# Mutating a minibinder against V-type ATP synthase subunit F

The target was V-type ATP synthase subunit F from unclassified Candidatus Bathyarchaeota.

Target sequence: MLKAYVIGNKDLVLSFKLIGIPGLSVSNKEEALIALNRIIETKEAEMIFISEDLSTLIENELDAVRLKNTGFLIVEVPGRSEVKGELPSVQKLIQKILKVRV

Starting binder sequence: MSEEVLEFLKSIIKSMRKAIKEIMEEYKRNRDNPEAVEDYEFHLRILLSTYPKLKDYLRSSGGKGIDSKELKELAKEFKLSEFDIERKRRR

Predicted complex (target, then binder):
Amino acid sequence: MLKAYVIGNKDLVLSFKLIGIPGLSVSNKEEALIALNRIIETKEAEMIFISEDLSTLIENELDAVRLKNTGFLIVEVPGRSEVKGELPSVQKLIQKILKVRV
Amino acid sequence: MSEEVLEFLKSIIKSMRKAIKEIMEEYKRNRDNPEAVEDYEFHLRILLSTYPKLKDYLRSSGGKGIDSKELKELAKEFKLSEFDIERKRRR
């Protein structure tokens, strides 16, 4: 059975839990590396969602995972600070979706 | 990407669409509760910003895009004017 996990702060983990994706709540580079290595070593997931701020901190380790050529998927998602400060409002995000043709 | 991972990605996108619909409905029911509204808005912004990334990845991997008509209908039901989405020349 294929699985996915999210690595991020507590609020991000909660958002993904709403869609049935379990998560590992972490707050720094070292915790993110521990979470990533756990998932890889235990083969618990084939897809990881990770906050953009954390992905920047562990970019080299993520690249090494991608190079293993296992069909493993890493998706970068916004973190808490991006949602509060830089991401568009709900209305603007919905408006972008309404403009998508395909 | 294996065909199994591609189908798994499709299932996640469908689950995300369902969750967005449910959260929008809860937002409407709880709009008089500021703490609940803030939480629902946070979740919506995360899911709505992630949703197109997954659709784009699915398309670039040779999968067919999932129709967004359901989300367009929800956006209309949600009455986007309540979020100040229709702004006149003042901006």

However plausible, the structures and binding effects described here were predicted, not measured.

## Variant 1

With M16→A and R45→L in the binder, predicted binding was much weaker, and the starting design remained the parent sequence. M16 in helix 1 had rested against target I19. R45 in helix 2 had hydrogen-bonded to the target backbone at L87 and P88 while lying against V90 and L93. The variant could not be placed reliably on the target, and either shortened side chain may have been responsible.

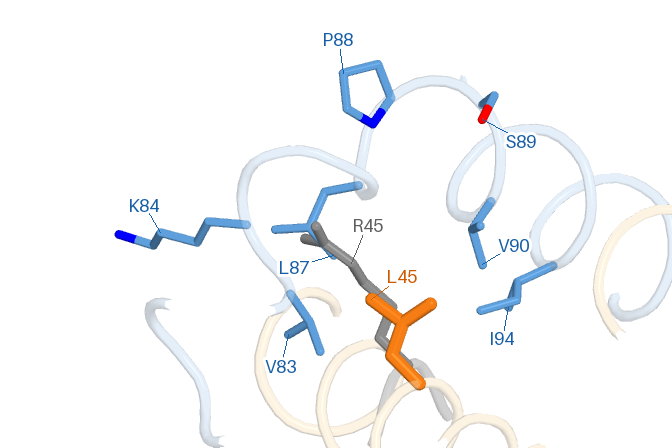
R45→L near target L87, P88 and V90, with the old side chain gray, the new one orange and target residues blue. These views use one predicted model apiece and draw its polar contacts as dashes; only those that persist from model to model count as bonds in the text.

## Variant 2

The loop mutation E82→F was predicted to be neutral and was not kept. Glutamate had made no consistent contact, whereas phenylalanine reached target V90 and Q91. Other contacts came and went: binder F78 met target I94, for example, while binder M24 and L48 left it. The losses may have cancelled the gains.

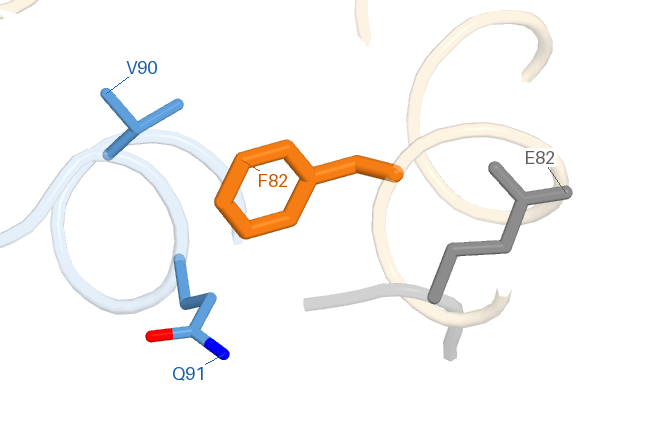
E82→F beside target V90 and Q91, with the old binder laid onto the new pose.

## Variant 3

Together, F8→L and I46→V improved predicted binding, giving a new parent sequence. In helix 1, leucine kept the contacts with target K3 and M47 but gave up L2 and A4. In helix 2, valine stayed against target L12, S15 and F16 but no longer reached P78 or V83. Smaller hydrophobic side chains may have fitted more comfortably, though the contacts did not explain the gain.

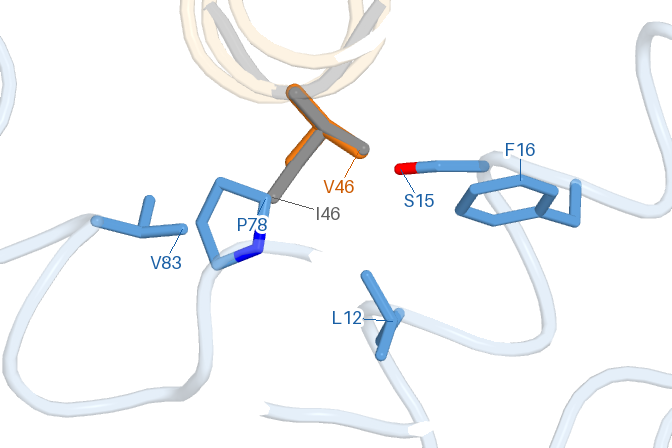
I46→V among target L12, S15, F16, P78 and V83.

## Variant 4

S15→T and F42→Y left predicted binding essentially unchanged, so the parent sequence stood. Threonine, with its extra methyl group, sat against target I19, which serine had only grazed. Tyrosine in helix 2 preserved the ring's contacts with target D11 and V83 and added a hydrogen bond to the L12 backbone, without evident benefit.

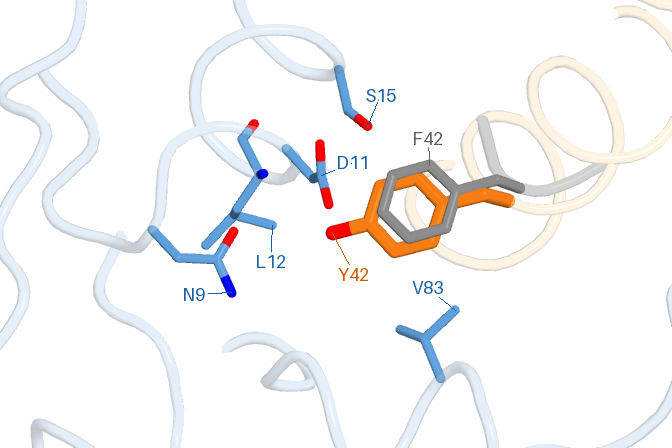
F42→Y near target D11, L12 and V83.

## Variant 5

M24→F, in helix 1, was predicted to be neutral and was set aside. A glancing contact with target I94 became an equally faint one with V90. The position probably lay too far toward the edge of the interface to bury an aromatic ring against the target.

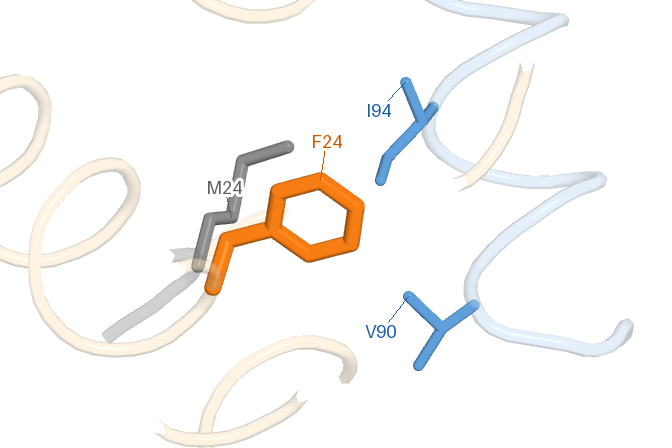
M24→F with target V90 and I94.

## Variant 6

The variant carrying L44→A, L54→F, Y57→W and E82→N was predicted to bind far more weakly and was discarded. Binder L44 had touched target V90, while binder L54 and Y57 had covered target strand residues F49, L73 and V75. Y57 had also hydrogen-bonded to the target's I74 backbone, and binder E82 had lacked a regular partner. Larger rings may have crowded the strands, but no dependable complex emerged to show this.

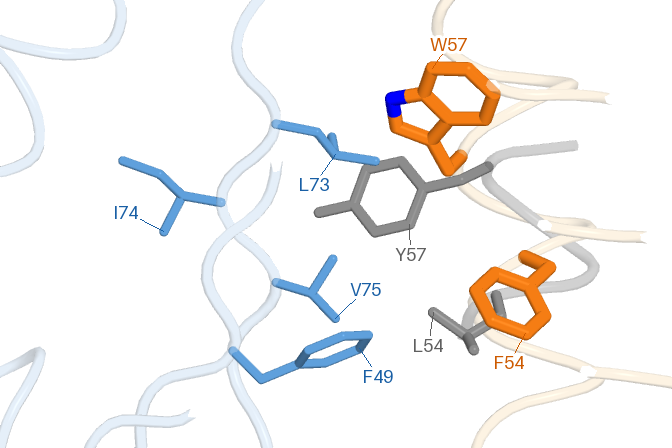
Y57→W and L54→F by target F49, L73, I74 and V75, with the variant laid onto the earlier design's pose.

## Variant 7

S15→H, M16→R, L48→M and R59→L sharply reduced predicted binding, and none was retained. Binder M16 had contacted target I19, and binder L48 had nestled among target L93, I94 and I97. The other two positions had made only marginal contacts. A charge beside I19 was a plausible cause, although the variant's placement was uncertain and the mutations were not separated.

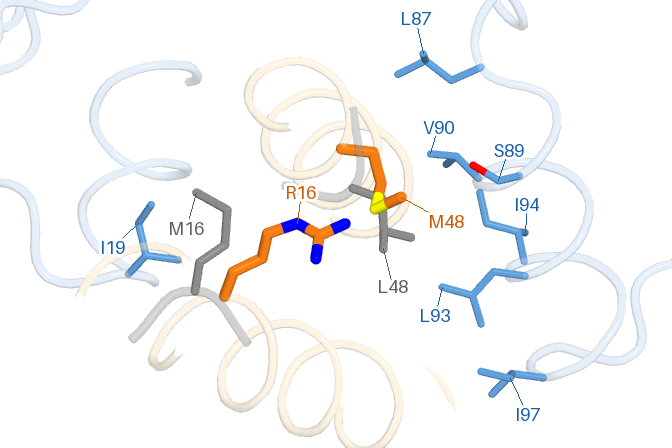
L48→M and M16→R with target I19, L93, I94 and I97.

## Variant 8

After M24→I, R45→I, Y57→R and E82→H, predicted binding was about the same, and the parent sequence was kept. I45 lost arginine's hydrogen bonds but still lay against target L87, V90 and L93. R57 left target V75 but preserved the contact with L73 and the bond to the I74 backbone. Binder positions 24 and 82 stayed peripheral. The R45 hydrogen bonds thus appeared dispensable, at least in this combination.

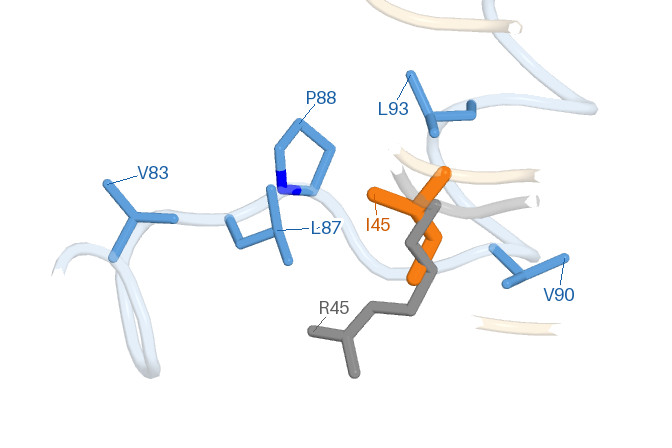
R45→I among target L87, P88, V90 and L93.

## Variant 9

The pair L9→E and T50→N was predicted to be strongly deleterious and was dropped. L9 in helix 1 had leaned on target M47, and T50 in helix 2 on target V77. No trustworthy bound arrangement was found. Both partners were nonpolar strand residues, so burying a carboxylate or an amide against them probably cost hydration with little in return.

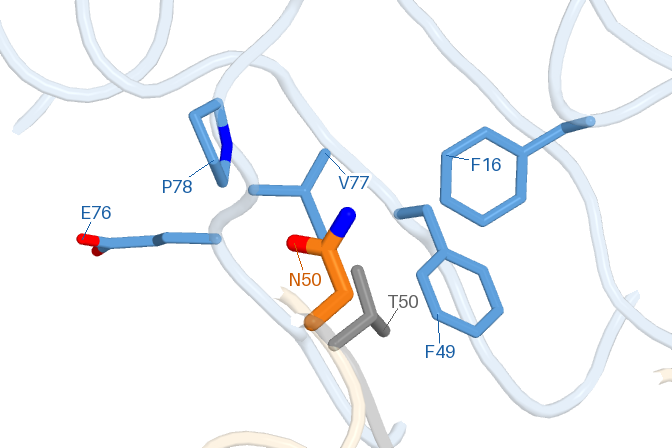
T50→N near target F49, V77 and P78.

## Variant 10

With V5→M alone, predicted binding was stronger, and this variant became the parent sequence. Valine in helix 1 had only skimmed target L2, E46, G71 and L73. The longer, flexible methionine settled against target L2, E46, M47 and L73, apparently filling space that valine could not reach. Binder S49 also gained a contact with target P78.

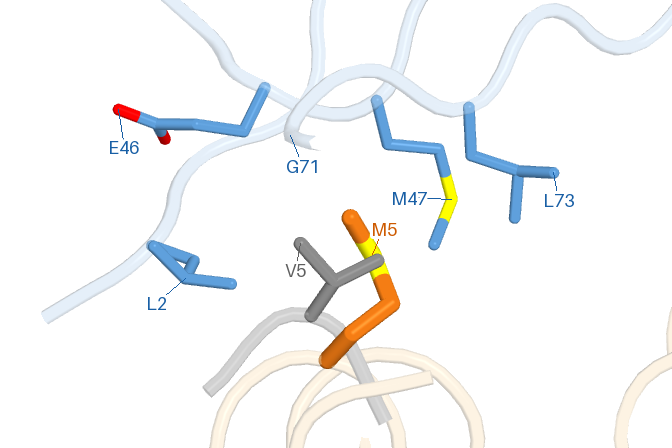
V5→M among target L2, E46, M47 and L73.

## Variant 11

L48→W reduced predicted binding and was rejected. Leucine in helix 2 had fitted among target L93, I94 and I97, whereas tryptophan held only I97. Binder Y51 and L80 also lost contact with that target helix, suggesting that the indole was too bulky for the site.

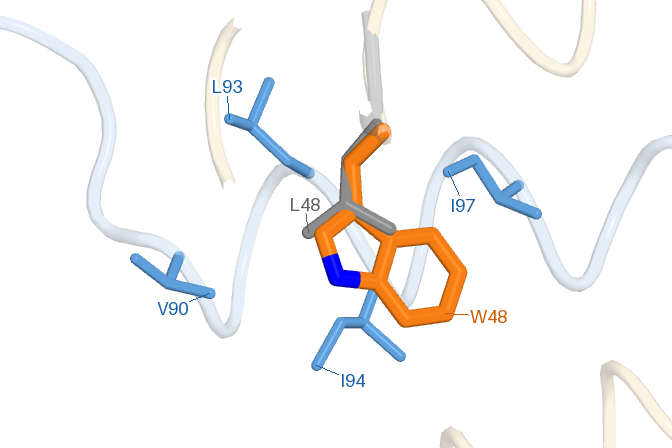
L48→W beside target L93, I94 and I97.

## Variant 12

Combined, R45→H, R59→M, S68→N and A75→D were predicted to be neutral and were not adopted. The binder shifted, and position 45 exchanged target L87, P88 and L93 for V83 and E86. D75 lost alanine's contact with target L98, while binder M59 and N68 had no stable partners. New contacts, including binder Y27 with target L98, may have compensated.

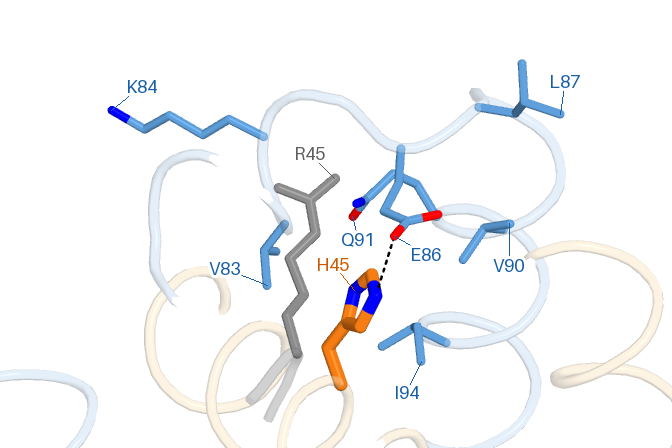
R45→H near target V83, E86 and L87.

## Variant 13

L9→Y, S15→D, R59→K and L71→M made predicted binding much weaker, leaving the parent sequence in place. Y9 kept target M47 and added L73, but D15 put a charge against hydrophobic target I19. Binder positions 59 and 71 lost their faint contacts. The aspartate or the bulk of tyrosine could have been costly, though neither was tested alone.

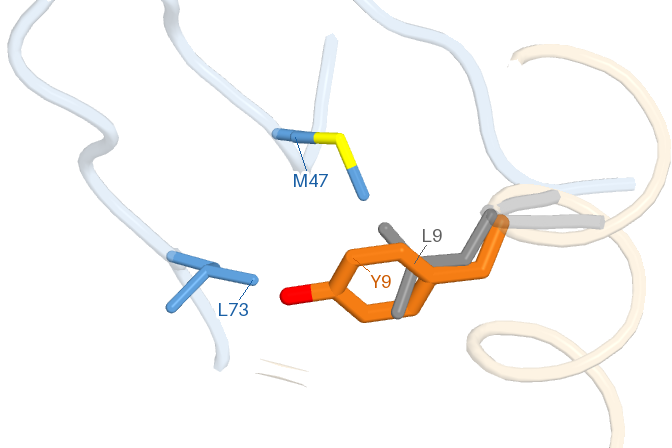
L9→Y against target M47 and L73.

## Variant 14

K72→Q, in helix 3, left predicted binding effectively unchanged and did not enter the parent sequence here. Glutamine touched target L98, where the parent's lysine had made no lasting contact. A polar side chain meeting a leucine presumably offered little.

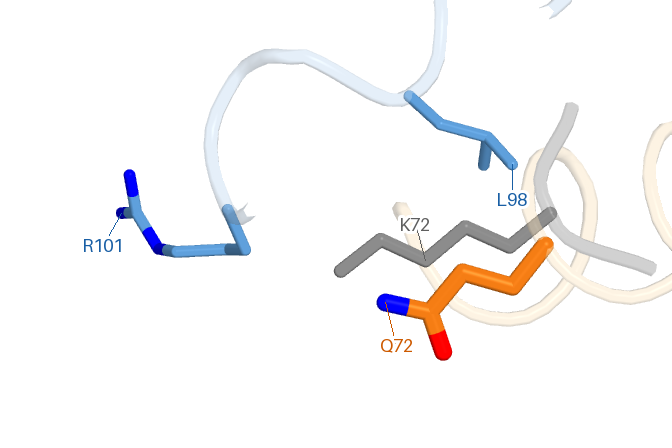
K72→Q near target L98 and R101.

## Variant 15

R45→V, V46→F, P52→K and D84→K were predicted to be highly deleterious as a set and were discarded. V45 lost arginine's backbone hydrogen bonds, F46 traded target F16 for D11 and V83, and K52 lost proline's contact with target I97. Binder position 84 remained unengaged. The binder moved, pulling its L47 off target I19 and its L48 off target L93 and I94. The large ring at position 46 may have displaced helix 2.

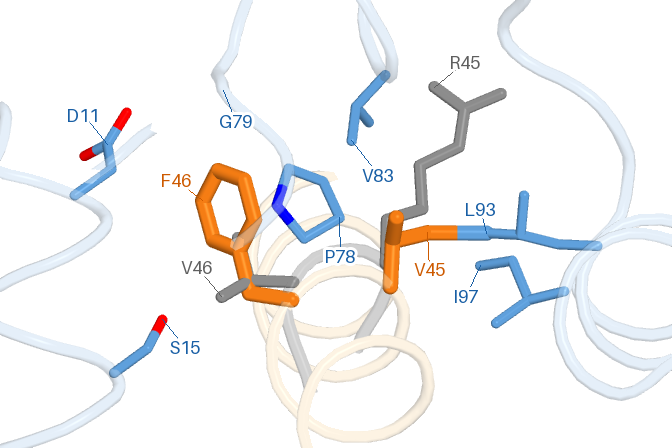
R45→V and V46→F with target D11, S15, V83 and L93.

## Variant 16

On its own, F42→Y was predicted to be neutral, and the parent sequence stayed as it was. Either ring lay against target D11. The hydrogen bond seen in variant 4 did not appear, so the hydroxyl seemed to add little here.

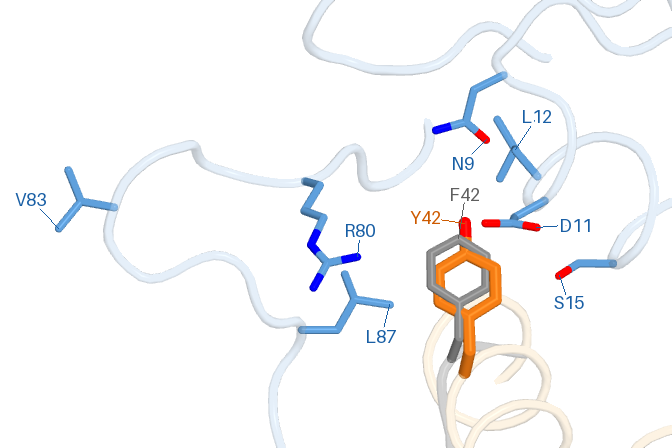
F42→Y beside target D11, L12 and R80.

## Variant 17

With L9→I, I23→L, F42→Y and K72→Q, the binder was predicted to bind more tightly, and all four mutations entered the parent sequence. I9 maintained the contact with target M47, and L23 sat against target L18, which isoleucine had merely brushed. Y42 kept target D11, added R80 and hydrogen-bonded to the L12 backbone. Binder Q72 had no consistent partner.

F42→Y and K72→Q had each been neutral alone, which pointed to the helix 1 mutations or to a combined effect.

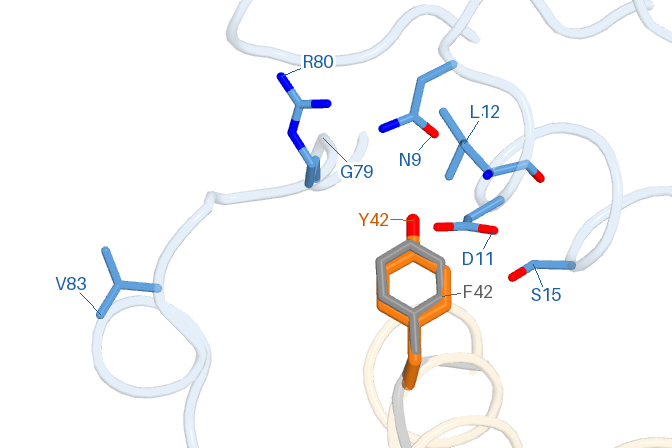
F42→Y among target D11, L12, R80 and V83.

## Variant 18

K79→Y left predicted binding about the same and was not carried forward. Unlike lysine, tyrosine in this binder loop reached target I94, Q95 and L98. As in variant 2, a loop aromatic added contacts without a predicted benefit, perhaps because ordering a loop carried its own cost.

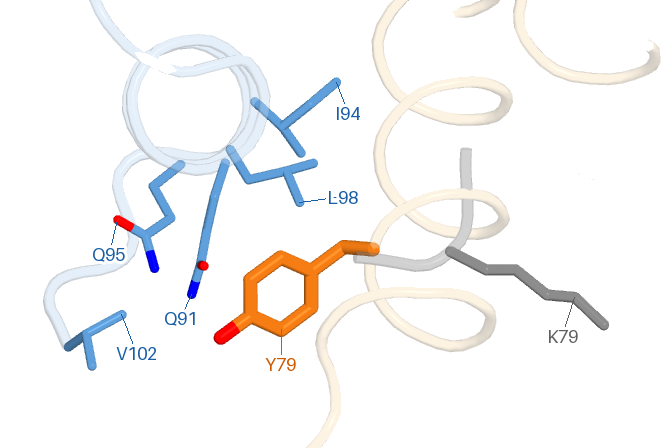
K79→Y beside target I94, Q95 and L98.

## Variant 19

L47→F in helix 2 was predicted to be neutral, so leucine stayed. Phenylalanine extended the contact with target I19 to S15 and L18. However, binder M16, L23 and L44 came away from target I19, L18 and V90, respectively. The ring seemed largely to replace contacts that its neighbors had supplied.

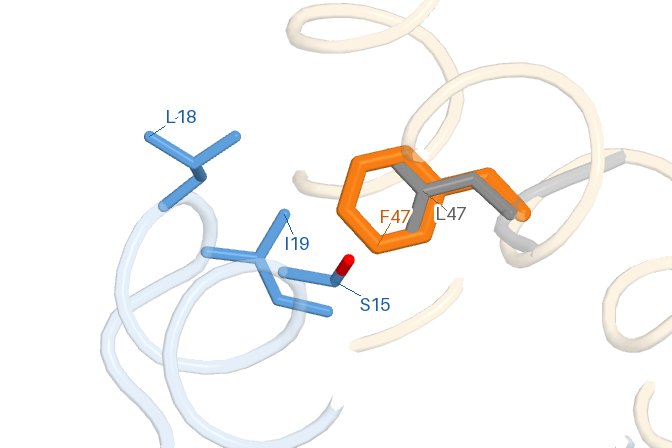
L47→F against target S15, L18 and I19.

## The final design

Variant 17 was the best overall, with predicted binding far stronger than at the start and a confidently modelled interface. It carried V5→M, F8→L, L9→I, I23→L, F42→Y, I46→V and K72→Q.

Final binder sequence: MSEEMLELIKSIIKSMRKAIKELMEEYKRNRDNPEAVEDYEYHLRVLLSTYPKLKDYLRSSGGKGIDSKELQELAKEFKLSEFDIERKRRR

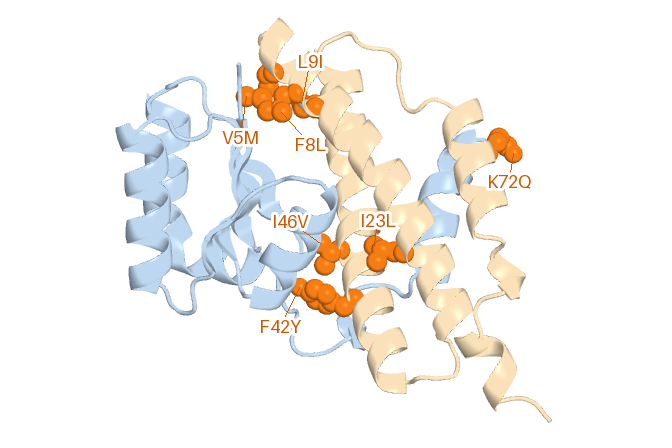
The final complex, with the target pale blue, the binder pale orange and side chains that differ from the start as orange spheres.

## What the predictions favored

The predictions favored a largely hydrophobic face built from binder helices 1 and 2. In helix 1, this meant a long, flexible methionine at position 5 and medium aliphatic side chains at 8, 9 and 12, all around target M47. Binder M16 and L23 covered target I19 and L18.

In helix 2, the favored design placed a compact valine at 46 against target L12, S15 and F16, and leucine at 48 against target V90, L93 and I94. Position 42 accepted phenylalanine or tyrosine, and 47 accepted leucine or phenylalanine. Binder T50, L54 and Y57 covered the target strands. Polar contacts included a hydrogen bond from binder H43 to target S15 and a salt bridge from binder K53 to target E52, neither tested by mutation. Binder R45 bonded to the target backbone but was replaceable in some combinations.

The predictions argued against tryptophan at binder position 48. Less certainly, because the mutations came in groups, they disfavored charges at 9, 15 and 16, asparagine at 50, and larger rings at 46, 54 and 57. Aromatics at 24, 79 and 82 brought no predicted gain, suggesting that this target rewarded well-fitted side chains more than added contact at the edges.